Researcher: How does a binder hold a patch of helix that is mostly charged and polar, with only a little greasy surface between? The target is lysozyme, the enzyme that cuts bacterial cell walls. The site offers positive and negative side chains, a few aromatic and aliphatic ones, and some small polar groups. A binder has to match the charges and still bury something. Here are the sequences, each numbered straight along its chain.
Target, lysozyme: MANLIEKIKEQLYKDEGKVNHAYKDSLGYLTIGVGRLIDKDKGGRLSDSEIDILLDNDVREKYNDLVKAIPWVTTLSEPRLAVLVNMSFQLGVAGLLKFRNTLTLIQQGRYEEASKRMLSSLWARQTPNRAKKYSKQLLTNEWQ
Starting binder, a nanobody: EVQLVESGGGLVQAGGSLRLSCVASGISISRNIMAWYRQPPGNERDWVATIVDDDTFYADSVKGRFTVSRDNAKNTLYLQMNSLEPEDTATYYCWDLYNGIWGQGTLVTVSS

The predicted pose of the binder on its target:
């Protein structure tokens, strides 16, 4: 059974190609990967388990990128580390790194000052409910 | 179940070397962010080194003296410690960021 599946996959890679982005197939339907239909109007989708795999990969990538850029974040408690990972999910790691003063305060354990400074940012003005939640999580060290 | 087991600690004279090992079970460490921490007697745990993918990062106090590495075939994280100083005396811990798991630690004592 496992050998059969691998042989079928090899044949499908050749017949369908392997495409890392959305494209339209010969019938004009939105497709990705190895012939996977994702066009909602044609009944295409990802399963819940496939979405969870993608999310797991995306979260791990953001953790890795964040740690490579500012390795000291690994010394933070889980709720506080999660604040930075979630912000990097929204802003990108490059966008998070622009919060230089806030990050310095976090590194120093000055969480009250850091939480206040987060709320005075353009990011906080643009997404005030999210900024308030993450600021409180940083301040209290409790999952929000 | 993920477990991390450190070994290789002991008594060493200043200027000497030790190699610490951290054997992981229940997961492959090749995709994980792994780190070494140390806790000097009577003090809090201090970060020592981190490995993510092929990149390594070090605390200023150990740069140039310590090297973190891993052997994926043995599922083992290493810390090579050279030019040891009495200030390096501590219990050394292995840490897996993704699982939030610490090892039980291995004691390193550096005598002057």
């Amino acid at each position: 059974m496992a050998n059969l599946i691998e042989k079928i996959k090899e044949q499908l890679y050749k017949d369908e190609g392997k495409v890392n982005h959305a494209y339209k197939d010969s019938l004009g339907y939105l497709t990705i990967g190895v012939g996977r239909l994702i066009d909602k109007d044609k009944g295409g989708r990802l399963s819940d388990s496939e979405i969870d795999i993608l999310l797991d990969n995306d979260v791990r990538e953001k953790y890795n990128d964040l740690v490579k850029a500012i390795p000291w974040v690994t010394t933070l408690s889980e709720p506080r580390l999660a604040v930075l990972v979630n912000m990097s999910f929204q802003l990108g790691v490059a966008g998070l790194l622009k919060f230089r003063n806030t990050l310095t305060l976090i590194q120093q354990g000055r969480y009250e000052e850091a939480s206040k400074r987060m709320l005075s940012s353009l990011w906080a003005r643009q997404t005030p409910n999210r900024a308030k939640k993450y600021s409180k999580q940083l301040l209290t060290n409790e999952w929000q | 179940e993920v477990q991390l087991v450190e070994s290789g600690g002991g008594l060493v004279q200043a200027g000497g070397s030790l190699r610490l090992s951290c054997v992981a079970s229940g997961i492959s460490i090749s995709r994980n962010i792994m780190a070494w921490y140390r806790q000097p007697p009577g003090n809090e745990r201090d970060w020592v080194a981190t490995i993510v993918d092929d990149d390594t990062f070090y605390a200023d106090s150990v740069k140039g003296r310590f090297t973190v590495s891993r052997d994926n075939a043995k599922n083992t994280l290493y810390l090579q410690m050279n030019s040891l100083e009495p200030e390096d005396t501590a219990t050394y811990y292995c840490w897996d960021l993704y699982n939030g798991i610490w090892g039980q630690g291995t004691l390193v004592t550096v005598s002057s």

Modeller: On the target, the helical residues in question are R60, Y63, N64, D65, V67, K68, P71, W72, T74, T75 and E78. The poses and outcomes I quote are a structure prediction model's view of the interface, not lab results. For the starting binder, the model settles on no placement it trusts, so its contacts can't be read yet.

Researcher: Then the first trial is a change in CDR2, F57L, which swaps an aromatic ring for a smaller aliphatic chain. With no trusted pose, F57 has no contacts to name. Is F57L a gain-of-affinity substitution?

Modeller: No, it is predicted to reduce affinity. L57 has no dependable pose either, so the contacts don't explain the drop. The current lead remains the starting binder.

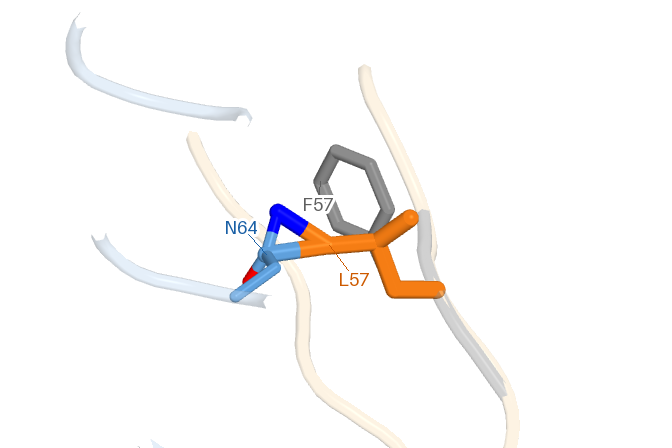
F57L, with the old binder laid onto the new pose: the old side chain is gray, the new one orange and the target's N64 blue. Only one of the repeated predictions is pictured each time, with dashes for its possible hydrogen bonds; the text goes by what most predictions agree on, which may be fewer bonds.

Researcher: Next, CDR1. I33M trades a branched aliphatic side chain for a longer, more flexible one, and I33 has no readable contacts yet. If I33M were made, would binding to the target suffer?

Modeller: Yes, predicted binding would suffer. M33 brings no trustworthy placement, so I can't offer a structural reason. I33 stays.

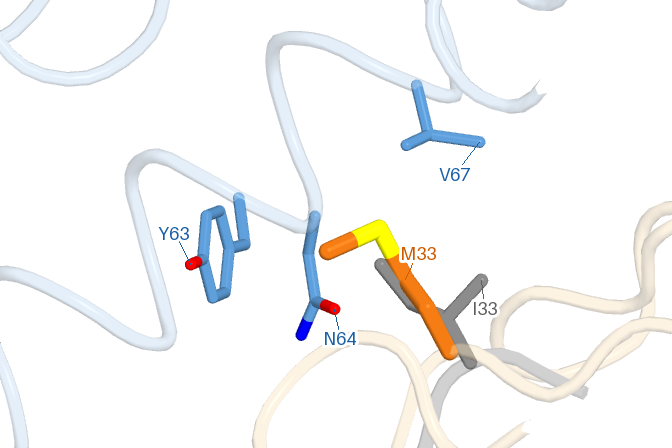
I33M, drawn with the target's Y63, N64 and V67.

Researcher: In CDR3, Y98F removes one hydroxyl and keeps the ring. Y98 can't be placed with confidence either. What is the net effect on binding when the current lead is altered to give the Y98F variant?

Modeller: A net loss in predicted binding. F98 is no easier to place, so whether the hydroxyl was touching the target stays open. Y98 is kept.

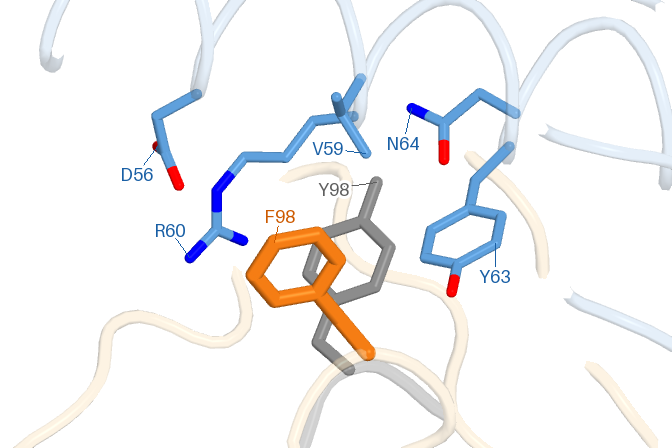
Y98F, drawn with the target's D56, V59, R60, Y63 and N64.

Researcher: Back to CDR2 with T50I, a small polar side chain exchanged for a larger greasy one. T50 has no readable contacts. Gain, loss or no change from T50I?

Modeller: A predicted gain. The model now finds a pose it trusts, with I50 packed against the target's T74. The extra hydrophobic bulk probably helps here. T50I joins the current lead, and its contacts can now be read.

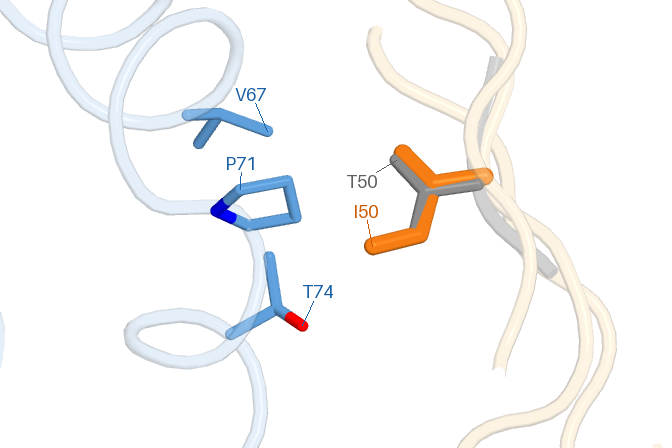
T50I, drawn with the target's V67, P71 and T74.

Researcher: So what does Y98 do in that pose?

Modeller: It lies against the target's R60 and Y63 and hydrogen-bonds to N64.

Researcher: Then take Y98L, which keeps some grease but drops both ring and hydroxyl. Is Y98L a gain-of-affinity substitution?

Modeller: No, the model expects a large drop in affinity. The trusted pose disappears with L98. Leucine can't make the side-chain hydrogen bond and has no ring, and either lack could be to blame. Y98 stays.

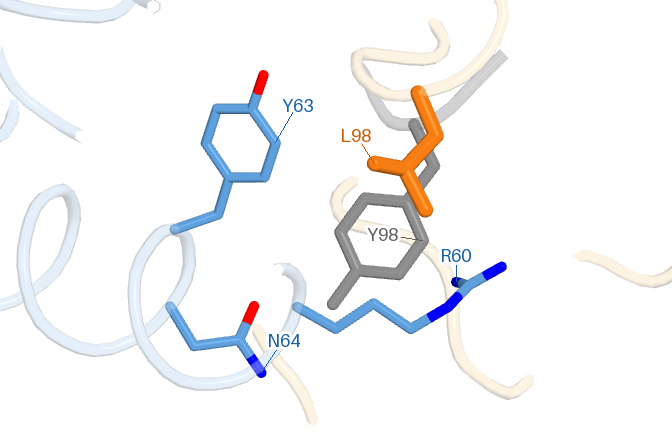
Y98L, drawn with the target's R60, Y63 and N64.

Researcher: Y98F separates those two, since it keeps the ring. It failed to help the starting binder, but the current lead now has I50. If Y98F were made, would binding to the target suffer?

Modeller: Yes, and badly, by the prediction. F98 also loses the confident pose. That points to the hydroxyl, with its bond to the target's N64, as something the ring can't replace. The current lead is unchanged.

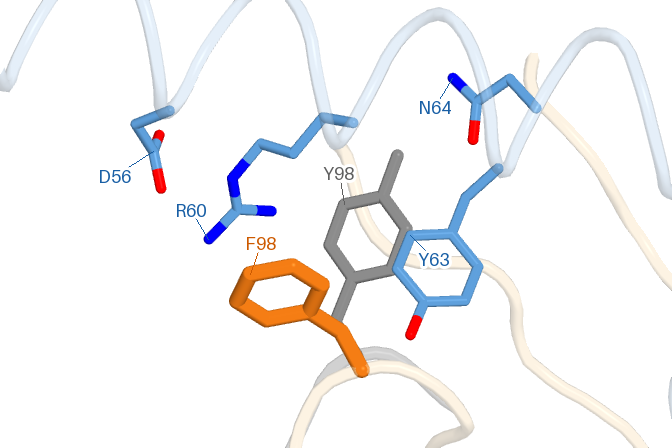
Y98F in the binder carrying I50, drawn with the target's D56, R60, Y63 and N64.

Researcher: Now charge. In CDR2, D53 packs on the target's K68 and forms a salt bridge with it. D53Y would put a large neutral ring there. What is the net effect on binding when the current lead is altered to give the D53Y variant?

Modeller: A large net loss in predicted binding. Y53 leaves no confident pose. Tyrosine has no negative charge to pair with the lysine, which is the likely problem. D53 stays.

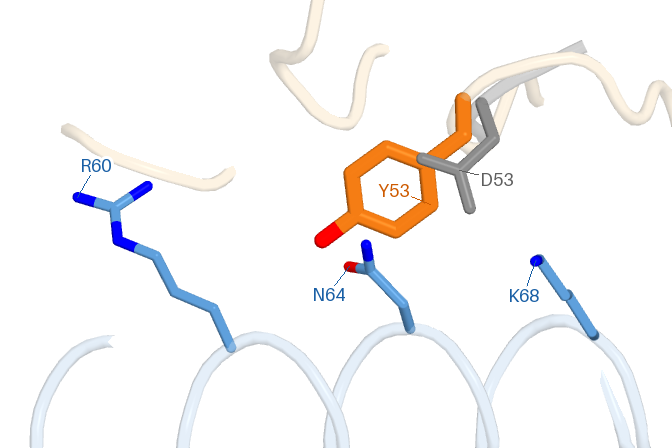
D53Y, with the variant laid onto the earlier design's pose and the target's R60, N64 and K68 drawn.

Researcher: Y98 again, with its packing on the target's R60 and Y63 and its bond to N64. Y98H offers a smaller ring that is still polar. Gain, loss or no change from Y98H?

Modeller: A predicted loss, plain but milder than with L98 or F98. H98 has no reliable placement. A polar ring alone seems not to stand in for tyrosine. Y98 is retained.

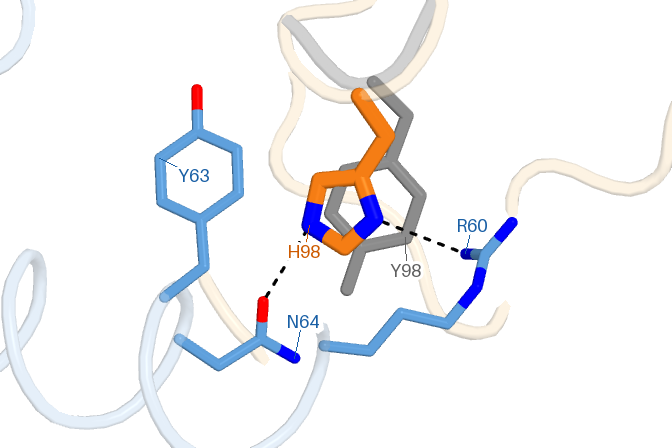
Y98H, drawn with the target's R60, Y63 and N64.

Researcher: N32, in CDR1, only grazes the target's R60. N32S shortens it. Is N32S a gain-of-affinity substitution?

Modeller: No, predicted affinity falls. S32 keeps no steady contact with the target, perhaps because it is shorter, though the contact it replaces was so slight that this explains little. N32 stays.

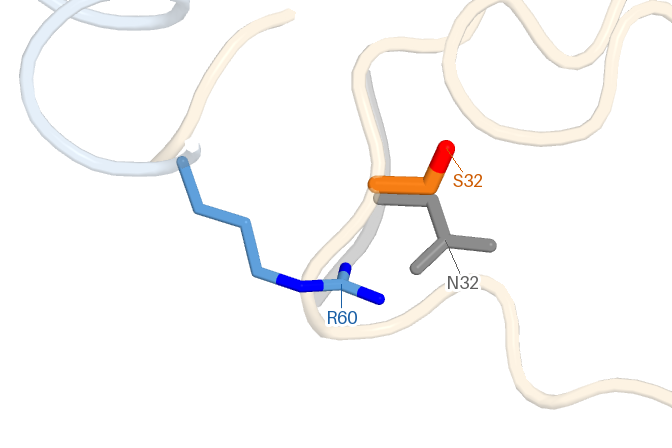
N32S, drawn with the target's R60.

Researcher: I33 now has readable contacts: it packs on the target's Y63, N64 and V67. If I33M were made in this lead, would binding to the target suffer?

Modeller: No, predicted binding would actually improve. M33 touches the same three residues, so its own contacts don't explain the gain. Elsewhere, W47 now packs on the target's P71, I50 reaches V67, and the backbone of L97 hydrogen-bonds to Y63, while D53 loses its packing on K68. The longer side chain may let the binder settle differently. I33M is carried forward.

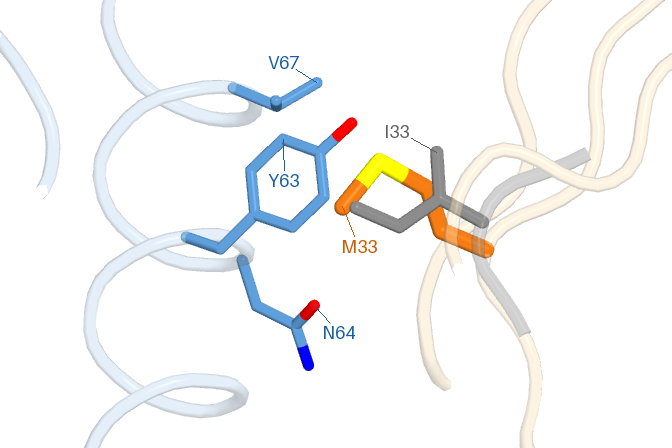
I33M in the binder carrying I50, drawn with the target's Y63, N64 and V67.

Researcher: D55, in CDR2, has a salt bridge with the target's K68. D55E keeps the charge on a longer side chain. What is the net effect on binding when the current lead is altered to give the D55E variant?

Modeller: A net gain in predicted binding. E55 keeps the salt bridge and adds packing on K68, which its extra length may allow. D53 also regains packing on K68 and picks up a hydrogen bond to the target's N64, so the benefit may not all arise at 55. The current lead takes D55E.

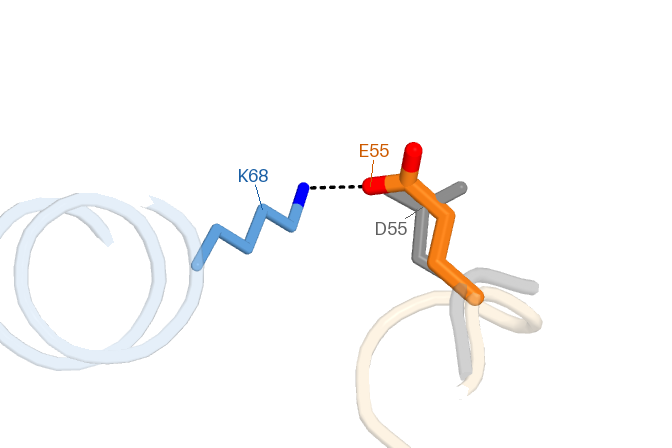
D55E, drawn with the target's K68.

Researcher: F57 can be seen now, packing on the target's K68 and P71. Gain, loss or no change from F57L here?

Modeller: A predicted gain, the reverse of its effect in the starting binder. L57 packs on the target's V67 instead. Yet M33 lets go of N64 and I50 lets go of T74, so the contact list doesn't explain the improvement. An aliphatic side chain against valine is at least a reasonable match. F57L enters the current lead.

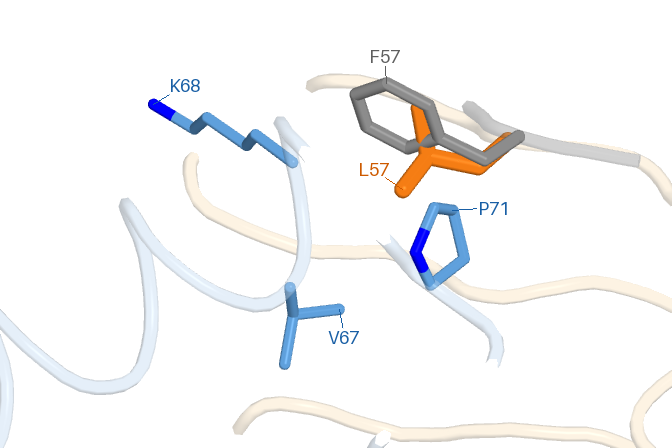
F57L in the binder carrying I50, M33 and E55, drawn with the target's V67, K68 and P71.

Researcher: D53 now packs on the target's N64 and K68, bonds to N64 and pairs with K68, but sits near D65, which has the same charge. D53E lengthens it. Is D53E a gain-of-affinity substitution?

Modeller: No, predicted affinity is about unchanged. E53 keeps the packing, the salt bridge and the nearby like charge, but loses the hydrogen bond to N64, while L57 gains packing on the target's P71. Keeping the negative charge may be what holds binding steady. D53 stays.

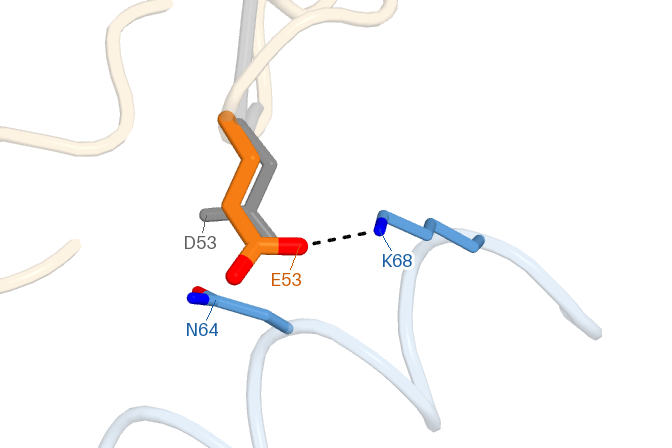
D53E, drawn with the target's N64 and K68.

Researcher: Y98 has added packing on the target's N64 to its contacts with R60 and Y63, and still bonds to N64. If Y98R were made, would binding to the target suffer?

Modeller: Yes, severely, by the prediction. R98 leaves no trusted pose. It loses the aromatic ring and brings a positive charge towards the target's R60, which likely repels it. Y98 is kept.

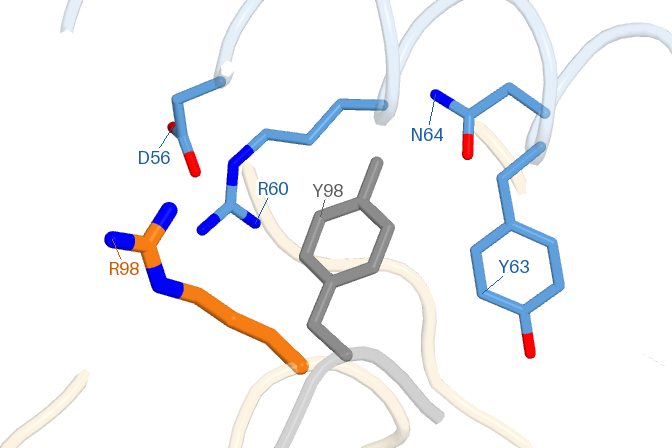
Y98R, drawn with the target's D56, R60, Y63 and N64.

Researcher: And Y98F in this improved binder? What is the net effect on binding when the current lead is altered that way?

Modeller: A large net loss in predicted binding. This time the pose survives: F98 still packs on the target's R60, Y63 and N64, and L57 gains packing on P71. What goes missing is the hydrogen bond to N64, so the hydroxyl is the likely reason. Y98 stays.

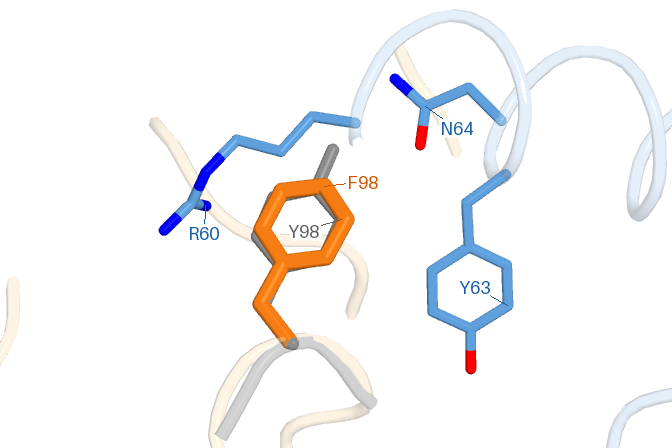
Y98F in the binder carrying I50, M33, E55 and L57, drawn with the target's R60, Y63 and N64.

Researcher: E55 now only packs on the target's K68, with no salt bridge listed. E55S removes its charge and most of its length. Gain, loss or no change from E55S?

Modeller: About no change, by the prediction. S55 hardly meets K68. With D53 still paired to that lysine, a second acid may add little. E55 stays.

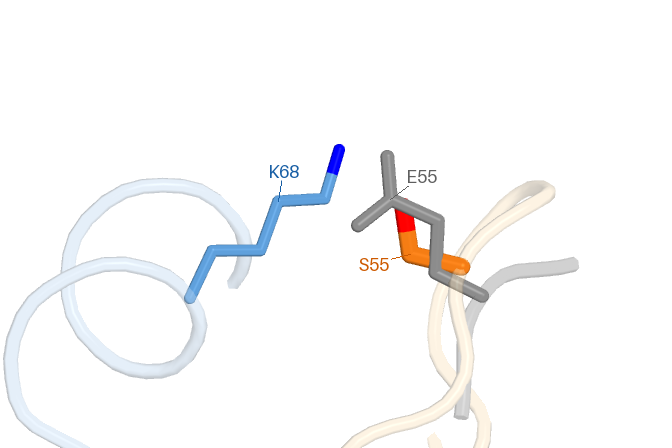
E55S, drawn with the target's K68.

Researcher: Which binder does that leave as the overall best?

Modeller: The one carrying T50I, I33M, D55E and F57L. It is predicted to be far better than the starting binder, though the model is only moderately confident in its interface.
Final binder: EVQLVESGGGLVQAGGSLRLSCVASGISISRNMMAWYRQPPGNERDWVAIIVDDETLYADSVKGRFTVSRDNAKNTLYLQMNSLEPEDTATYYCWDLYNGIWGQGTLVTVSS

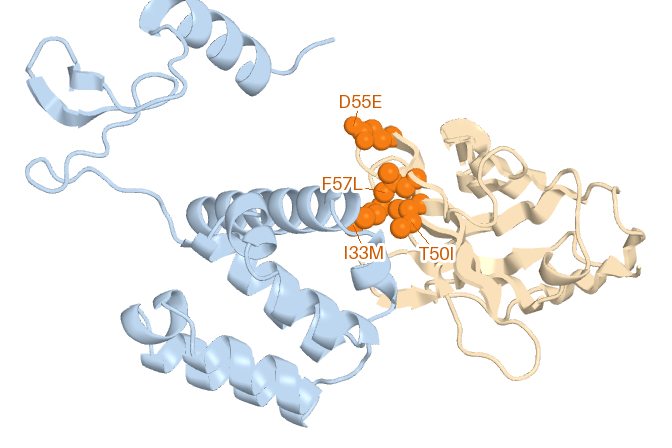
The whole final complex, with the target pale blue, the binder pale orange and the side chains that differ from the start as orange spheres.

Researcher: What does this target want from a binder, then?

Modeller: The predictions favor a tyrosine at 98 above all. It needs both ring and hydroxyl, to pack on the target's R60, Y63 and N64 and to bond to N64. Leucine, phenylalanine, histidine and arginine all do worse there.

At 53, they favor a negative charge facing the target's K68. Aspartate and glutamate come out about equal, and a neutral tyrosine is to be avoided. At 55, glutamate improves on aspartate, but serine then matches glutamate, so that position looks tolerant.

Around the target's V67, they favor aliphatic side chains: I50, M33 and L57. Isoleucine at 50 is the clearest case, since a trusted pose appears with it. M33 and L57 help only in the later binders and hurt in the starting one, so they are best retested whenever their surroundings change. N32 is worth keeping over serine, though its faint contact doesn't say why.